Tuning a minibinder against a DUF6483 family protein

The target is a DUF6483 family protein from Eubacteriales, or possibly one domain of it: MGLFYKQKQDKFLDFESLSGDDMIYIVLKKLVAEGKFNEGENFLFEEAKKNITPRVFNIGTWFYETLNEKEDEELLKANFTREEIEDGLKDFKKIFKAMNK

The starting binder has 82 residues: SRSLRERIIEARRRAYRVIREAVSKLYPPGSPEFEAALRKYEKYFDIFLEYVVTEIPKRGPSDEEADRLFERVLELVLKRVQ

The site combines a hydrophobic surface with charged neighbours. From binder helix 2, Tyr44, Ile47, Phe48 and Tyr51 together cover target Met23, Ile26, Val27 and Phe43, while Lys40 and Lys43 pair with target Glu46 and Glu39. The following binder loop meets target Phe12, and helix 3 runs past target Phe15, Leu18, Ser19 and Met23 to Glu47 and Lys50.

Every structure and binding effect described here is computed, not measured. Each variant is built on and compared with the reference, the best design so far.

1. R59K leaves predicted binding about the same. Arg59, in the binder loop, only grazes target Phe12, and lysine finds no lasting partner, so there is probably little here to lose. Binder Arg68 also leaves target Phe15. The starting design remains the reference.

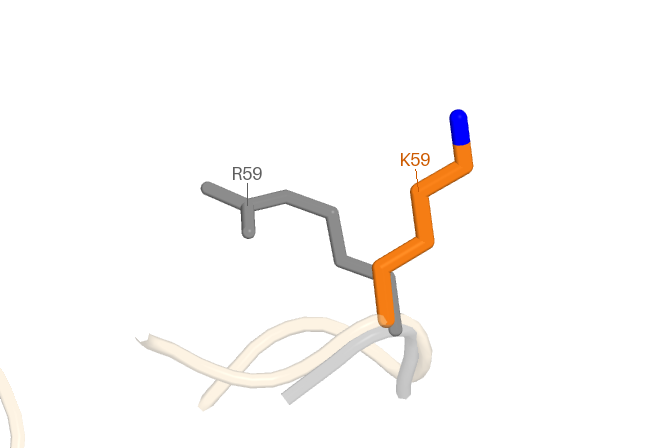
R59K has no target residue near enough to draw; close-ups show the old side chain in gray, the new in orange and any target residues in blue. In every panel, a dashed line is a polar contact in that particular model; a bond that most other predictions lack is treated as absent in the text.

2. R80K comes out behind in the prediction and is dropped. On helix 3, Arg80 lies against target Met23, forms a salt bridge with Glu47 and makes a backbone hydrogen bond to Lys50. Lysine keeps the first two and adds target Gly20, but the hydrogen bond disappears, as does binder Arg68's contact with target Phe15. Conserving the charge appears insufficient.

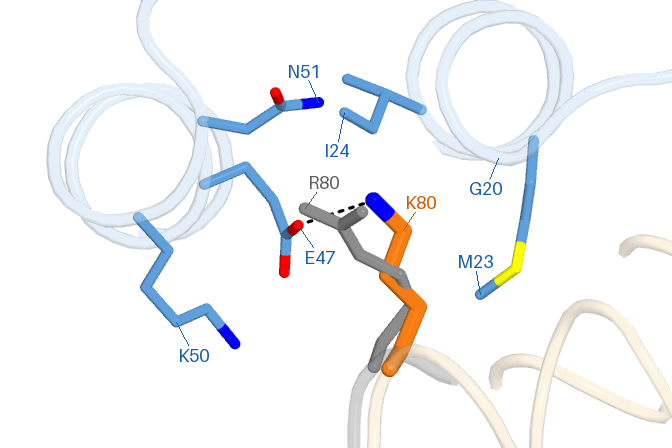
R80K with target Gly20, Met23, Glu47 and Lys50.

3. R59P + P61A ranks level with the reference and is not kept. Moving a proline changes where a loop is rigid, but only Arg59's glancing touch on target Phe12 is lost, and position 61 has no steady contact before or after.

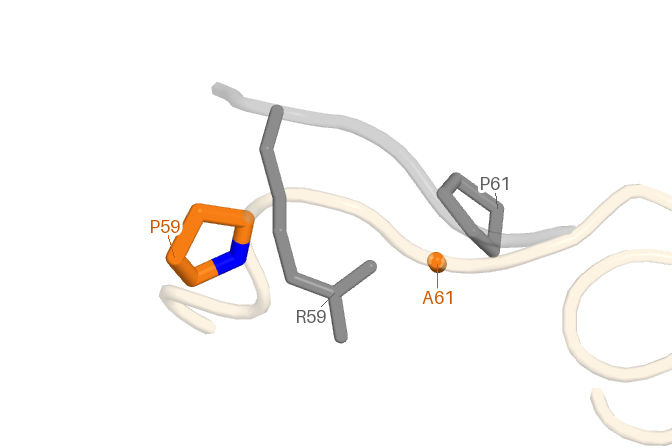
R59P + P61A, with no target residue near enough to draw.

4. E55Q is predicted to strengthen binding and becomes the reference. Neither side chain at this helix 2 position holds a target contact, although binder Glu65 now meets target Phe12. Removing a negative charge may suit a site with several acidic residues, but direct contacts do not explain the gain.

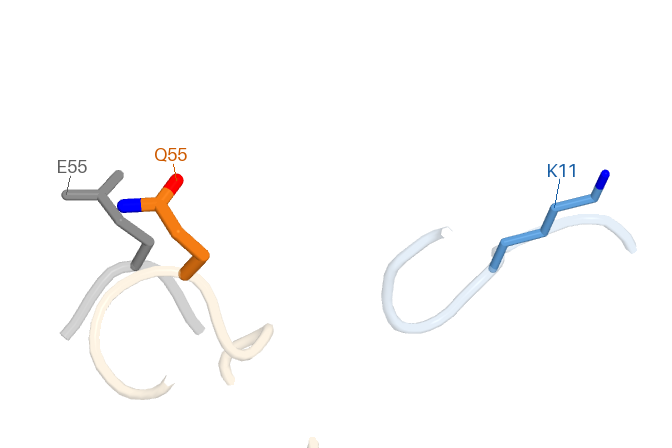
E55Q with target Lys11.

5. With I47F, computed binding hardly moves. Ile47 on helix 2 rests against target Ile26, Val27 and Lys30; the larger ring gives up Ile26 and reaches Leu31 and Glu34. Even with new hydrogen bonds from binder Tyr44 and Arg80, this looks like an even trade. Isoleucine stays.

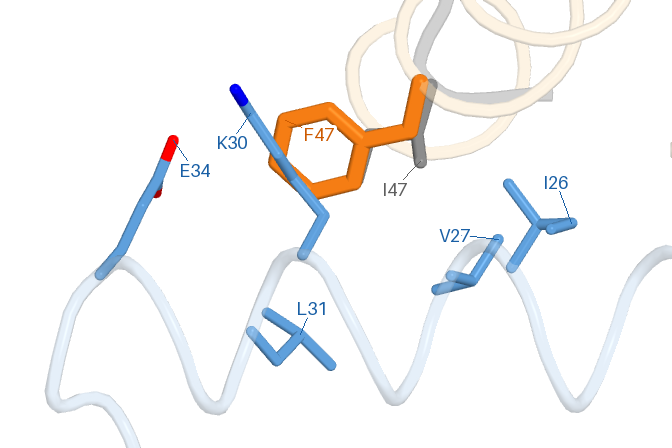
I47F with target Ile26, Val27, Lys30, Leu31 and Glu34.

6. Y51I + R59I ranks far lower and is discarded. Ile51 on helix 2 still touches target Ile26, but binder Ile47 no longer does. Loop position 59 switches from target Phe12 to Phe15, which loses its packing with binder Arg72. Thinner coverage of Ile26 might outweigh a new salt bridge from binder Glu50 to target Lys30, though neither mutation can be blamed alone.

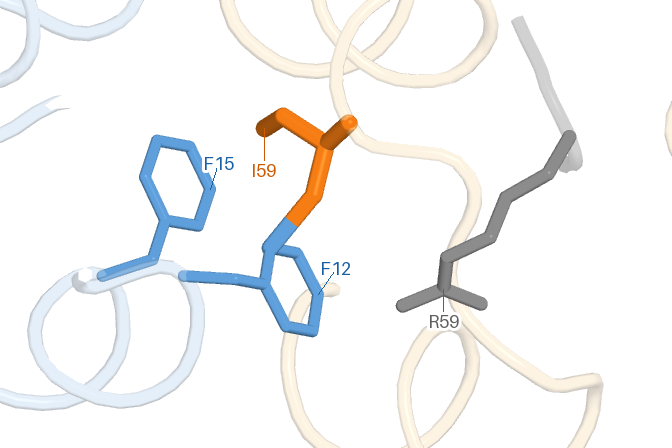
R59I with target Phe12 and Phe15.

7. I56V + P57K makes no clear difference to the prediction and is set aside. Both loop positions let go of target Phe12, while binder Arg59 reaches target Phe15 and binder Glu50 pairs with target Lys30. Either the hydrophobic contacts with Phe12 contribute little or the gains compensate.

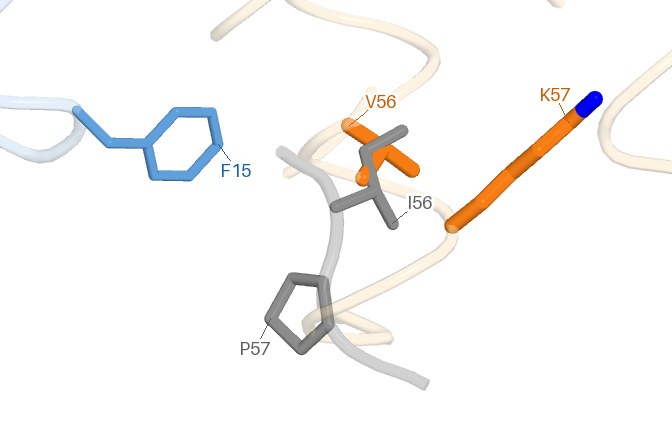
I56V + P57K with target Phe15.

8. R80K, now in the design carrying Gln55, is predicted to weaken binding sharply, so arginine stays. Lysine again preserves the salt bridge to target Glu47 and the contact with Met23, and again the backbone hydrogen bond to Lys50 is missing. The repetition suggests that this bond matters, though it does not explain the larger penalty.

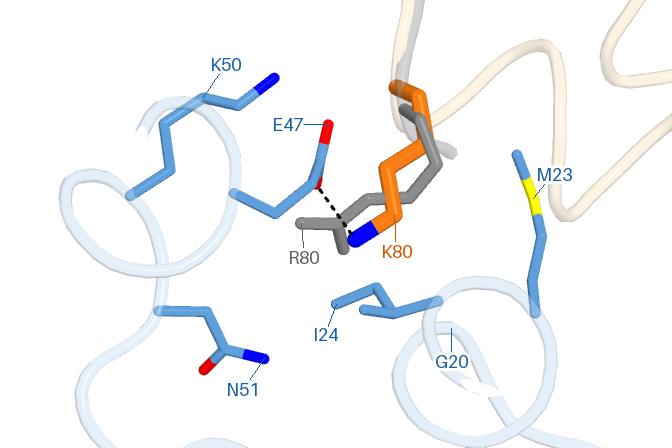
R80K beside target Gly20, Met23, Glu47 and Lys50.

9. R80G ranks alongside the reference and is not adopted. Glycine gives up the side-chain contacts with target Met23 and Glu47, salt bridge included, yet retains the backbone hydrogen bond to Lys50. Set against lysine, this suggests that backbone placement counts for more here than charge.

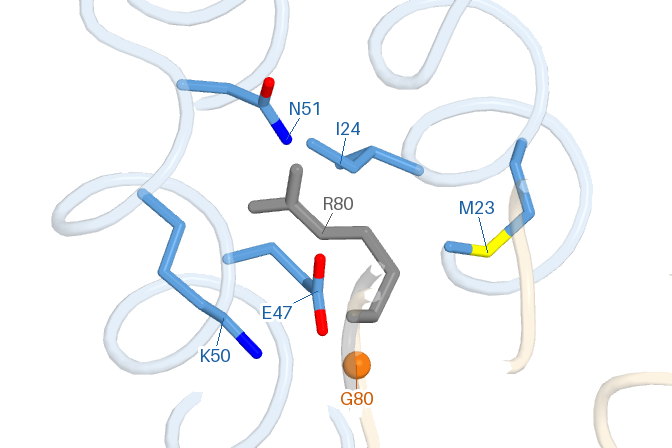
R80G with target Met23, Glu47 and Lys50.

10. Computed binding goes down with L76M, which is dropped. Leu76 on helix 3 sits against target Leu18 and Ser19. Methionine keeps both and adds Met23, while binder Arg80 gains a hydrogen bond to the backbone of target Gly20. These additions do not explain the loss; the cost of ordering a flexible side chain is one possibility.

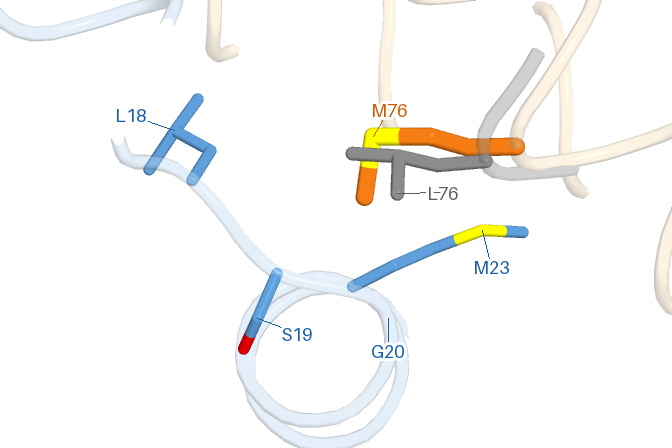
L76M with target Leu18, Ser19, Gly20 and Met23.

11. L69I has essentially no predicted effect, and leucine is retained. This helix 3 position keeps target Phe15 and adds Phe12, while binder Arg72 stops lying against Phe15. Either aliphatic shape seems acceptable beside these aromatic rings.

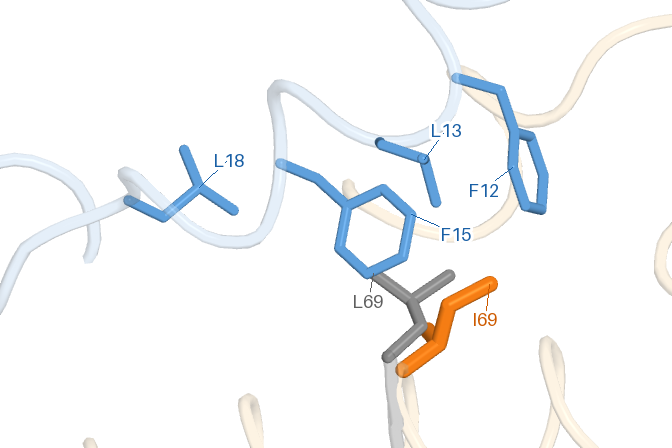
L69I with target Phe12, Leu13, Phe15 and Leu18.

12. L76I comes out ahead in the prediction and joins E55Q in the reference. Isoleucine keeps target Leu18 and Ser19 and gains Met23, which binder Val77 releases; binder Gln82 also settles against target Lys50. Methionine reaches the same residues from position 76 and ranks lower, so the benefit plausibly comes from isoleucine's stiffer, beta-branched shape.

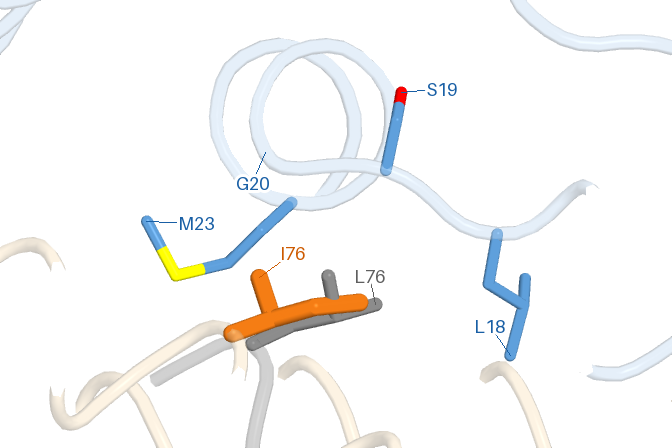
L76I with target Leu18, Ser19, Gly20 and Met23.

13. L49F + T54E is predicted to stabilize the complex, and both mutations are carried forward. Neither helix 2 position has a steady target partner before or after, so contacts offer no explanation. Phenylalanine might improve the binder's own packing, and glutamate generally favors a helix more than threonine does, but their contributions cannot be separated.

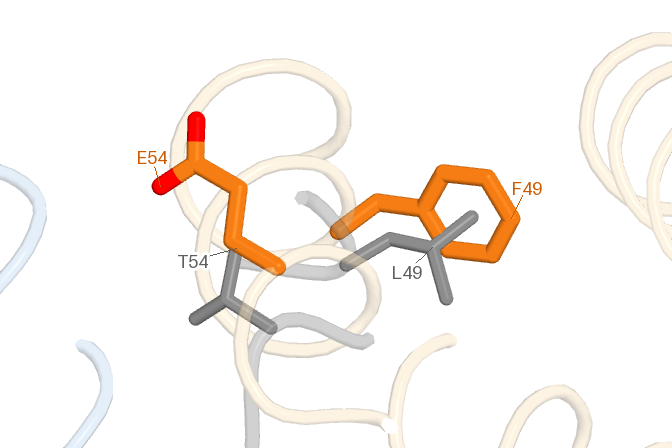
L49F + T54E, with no target residue near enough to draw.

14. I76T + R80Y is predicted to destabilize the complex and is rejected. The smaller, polar Thr76 loses target Leu18. Tyr80 still touches target Met23 and Glu47 but lacks both the salt bridge and the backbone hydrogen bond to Lys50. The binder shifts, and its Arg72 loses a hydrogen bond to the backbone of target Leu18. A loosened helix 3 is a reasonable reading, with either mutation potentially responsible.

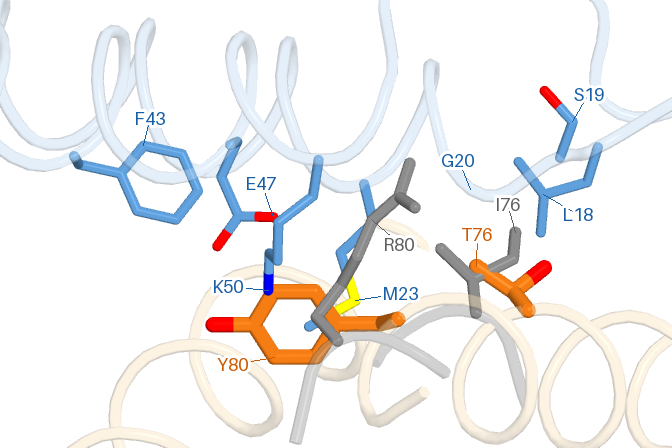
I76T + R80Y with target Leu18, Ser19, Met23, Glu47 and Lys50.

15. F48Y ranks lower, so phenylalanine stays. Phe48 on helix 2 nestles against target Asp22, Met23 and Ile26; tyrosine holds only the latter two. Its hydroxyl may be awkward in this largely nonpolar spot, and a new salt bridge between binder Lys43 and target Glu34 does not rescue the variant.

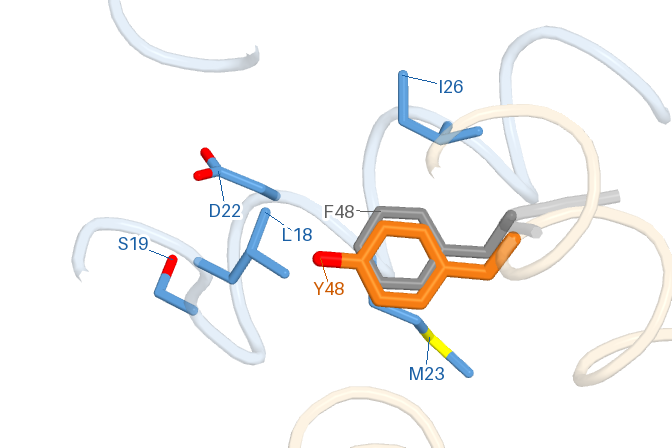
F48Y with target Leu18, Ser19, Asp22, Met23 and Ile26.

16. P29V + K58L leaves the ranking much as it is and is not kept. Neither loop position engages the target before or after, so the new hydrophobic side chains presumably have nothing there to cover. Binder Arg72 loses its packing with target Leu18 at no evident cost.

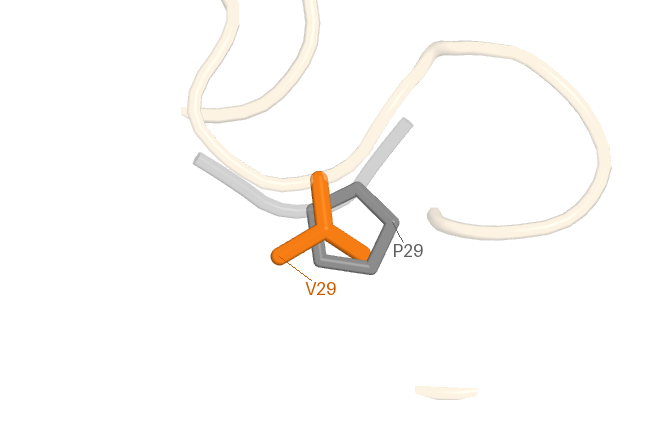
P29V, with no target residue near enough to draw.

17. Computed binding holds steady with Y51F + R80A, and the reference stands. Phe51 keeps target Ile26, suggesting that the tyrosine hydroxyl is dispensable. Ala80 loses target Glu47 but preserves the Met23 contact and the backbone hydrogen bond to Lys50, the bond glycine also keeps. Elsewhere, binder Tyr44 gains a hydrogen bond to target Glu39, and binder Gln82 leaves target Lys50.

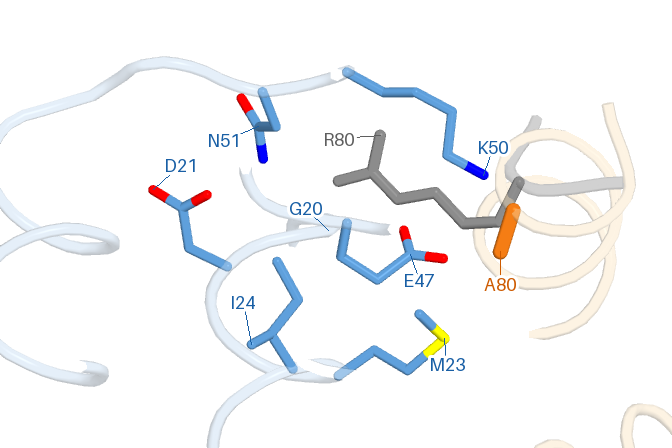
R80A with target Gly20, Met23, Glu47 and Lys50.

18. K58L alone is neutral in the prediction and is not adopted. Neither lysine nor leucine makes a lasting target contact, so the charge at this loop position seems unimportant.

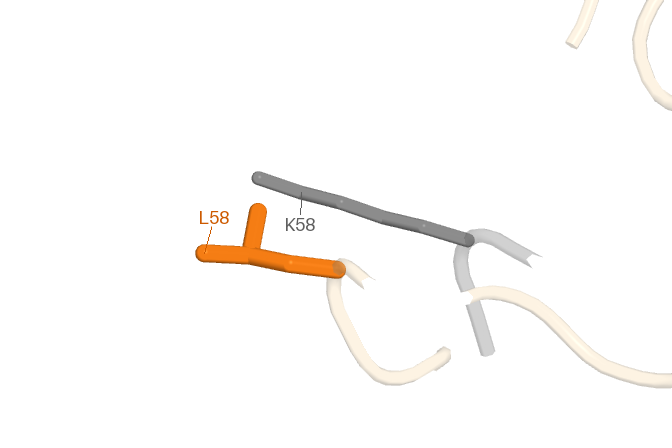
K58L, with no target residue near enough to draw.

19. R72K + Q82S ranks about even, leaving the reference unchanged. Arg72 on helix 3 lies against target Phe15 and Leu18 and hydrogen bonds to both backbones; lysine, without the branched guanidinium group, merely touches Leu18. Terminal Ser82 loses target Lys50, and binder Pro57 leaves target Phe12. The contacts do not explain why these losses are tolerated.

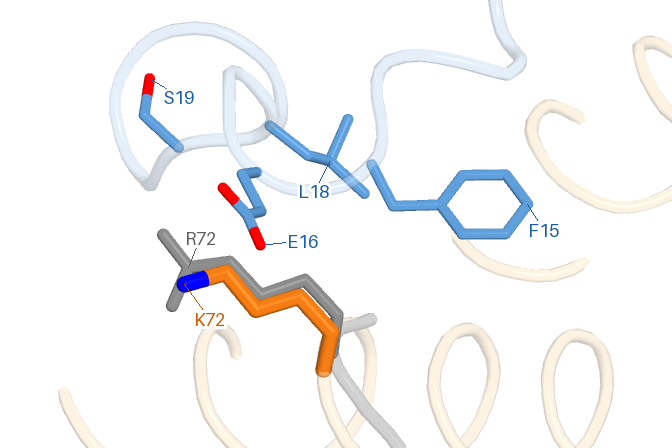
R72K with target Phe15, Glu16, Leu18 and Ser19.

The best design is variant 13, which carries L49F + T54E + E55Q + L76I and ranks far higher than the start: SRSLRERIIEARRRAYRVIREAVSKLYPPGSPEFEAALRKYEKYFDIFFEYVVEQIPKRGPSDEEADRLFERVLEIVLKRVQ

Its interface is modelled with confidence. Among the mutated residues, Ile76 contacts target Leu18, Ser19 and Met23, and Gln55 now touches target Leu13.

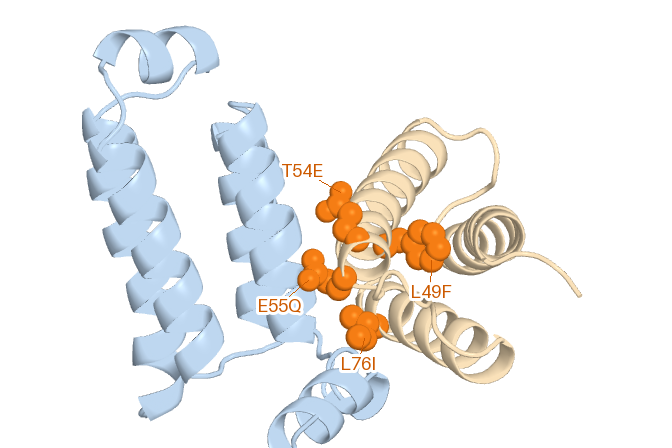
The final complex, with the target in pale blue, the binder in pale orange and the side chains that differ from the start as orange spheres.

The predictions favor a binder that covers target Met23, Ile26, Val27 and Phe43 with hydrophobic side chains at positions 44, 47, 48 and 51. Position 48 prefers phenylalanine to tyrosine, while 47 accepts isoleucine or phenylalanine. An aromatic ring looks safest at 51, though that evidence comes from paired mutations. Binder Lys40 and Lys43 complement nearby target glutamates, but their importance is untested.

Along helix 3, the predictions accept leucine or isoleucine at 69 beside target Phe15, and prefer isoleucine at 76 to leucine or methionine. Position 80 fares best when its backbone hydrogen bond to target Lys50 survives, as with arginine, glycine or alanine. Lysine there is best avoided, as is the combination of Thr76 and Tyr80. Outside the main contact surface, the predictions favor Gln55 and the pairing of Phe49 with Glu54, while the loop mutations tried bring no gain.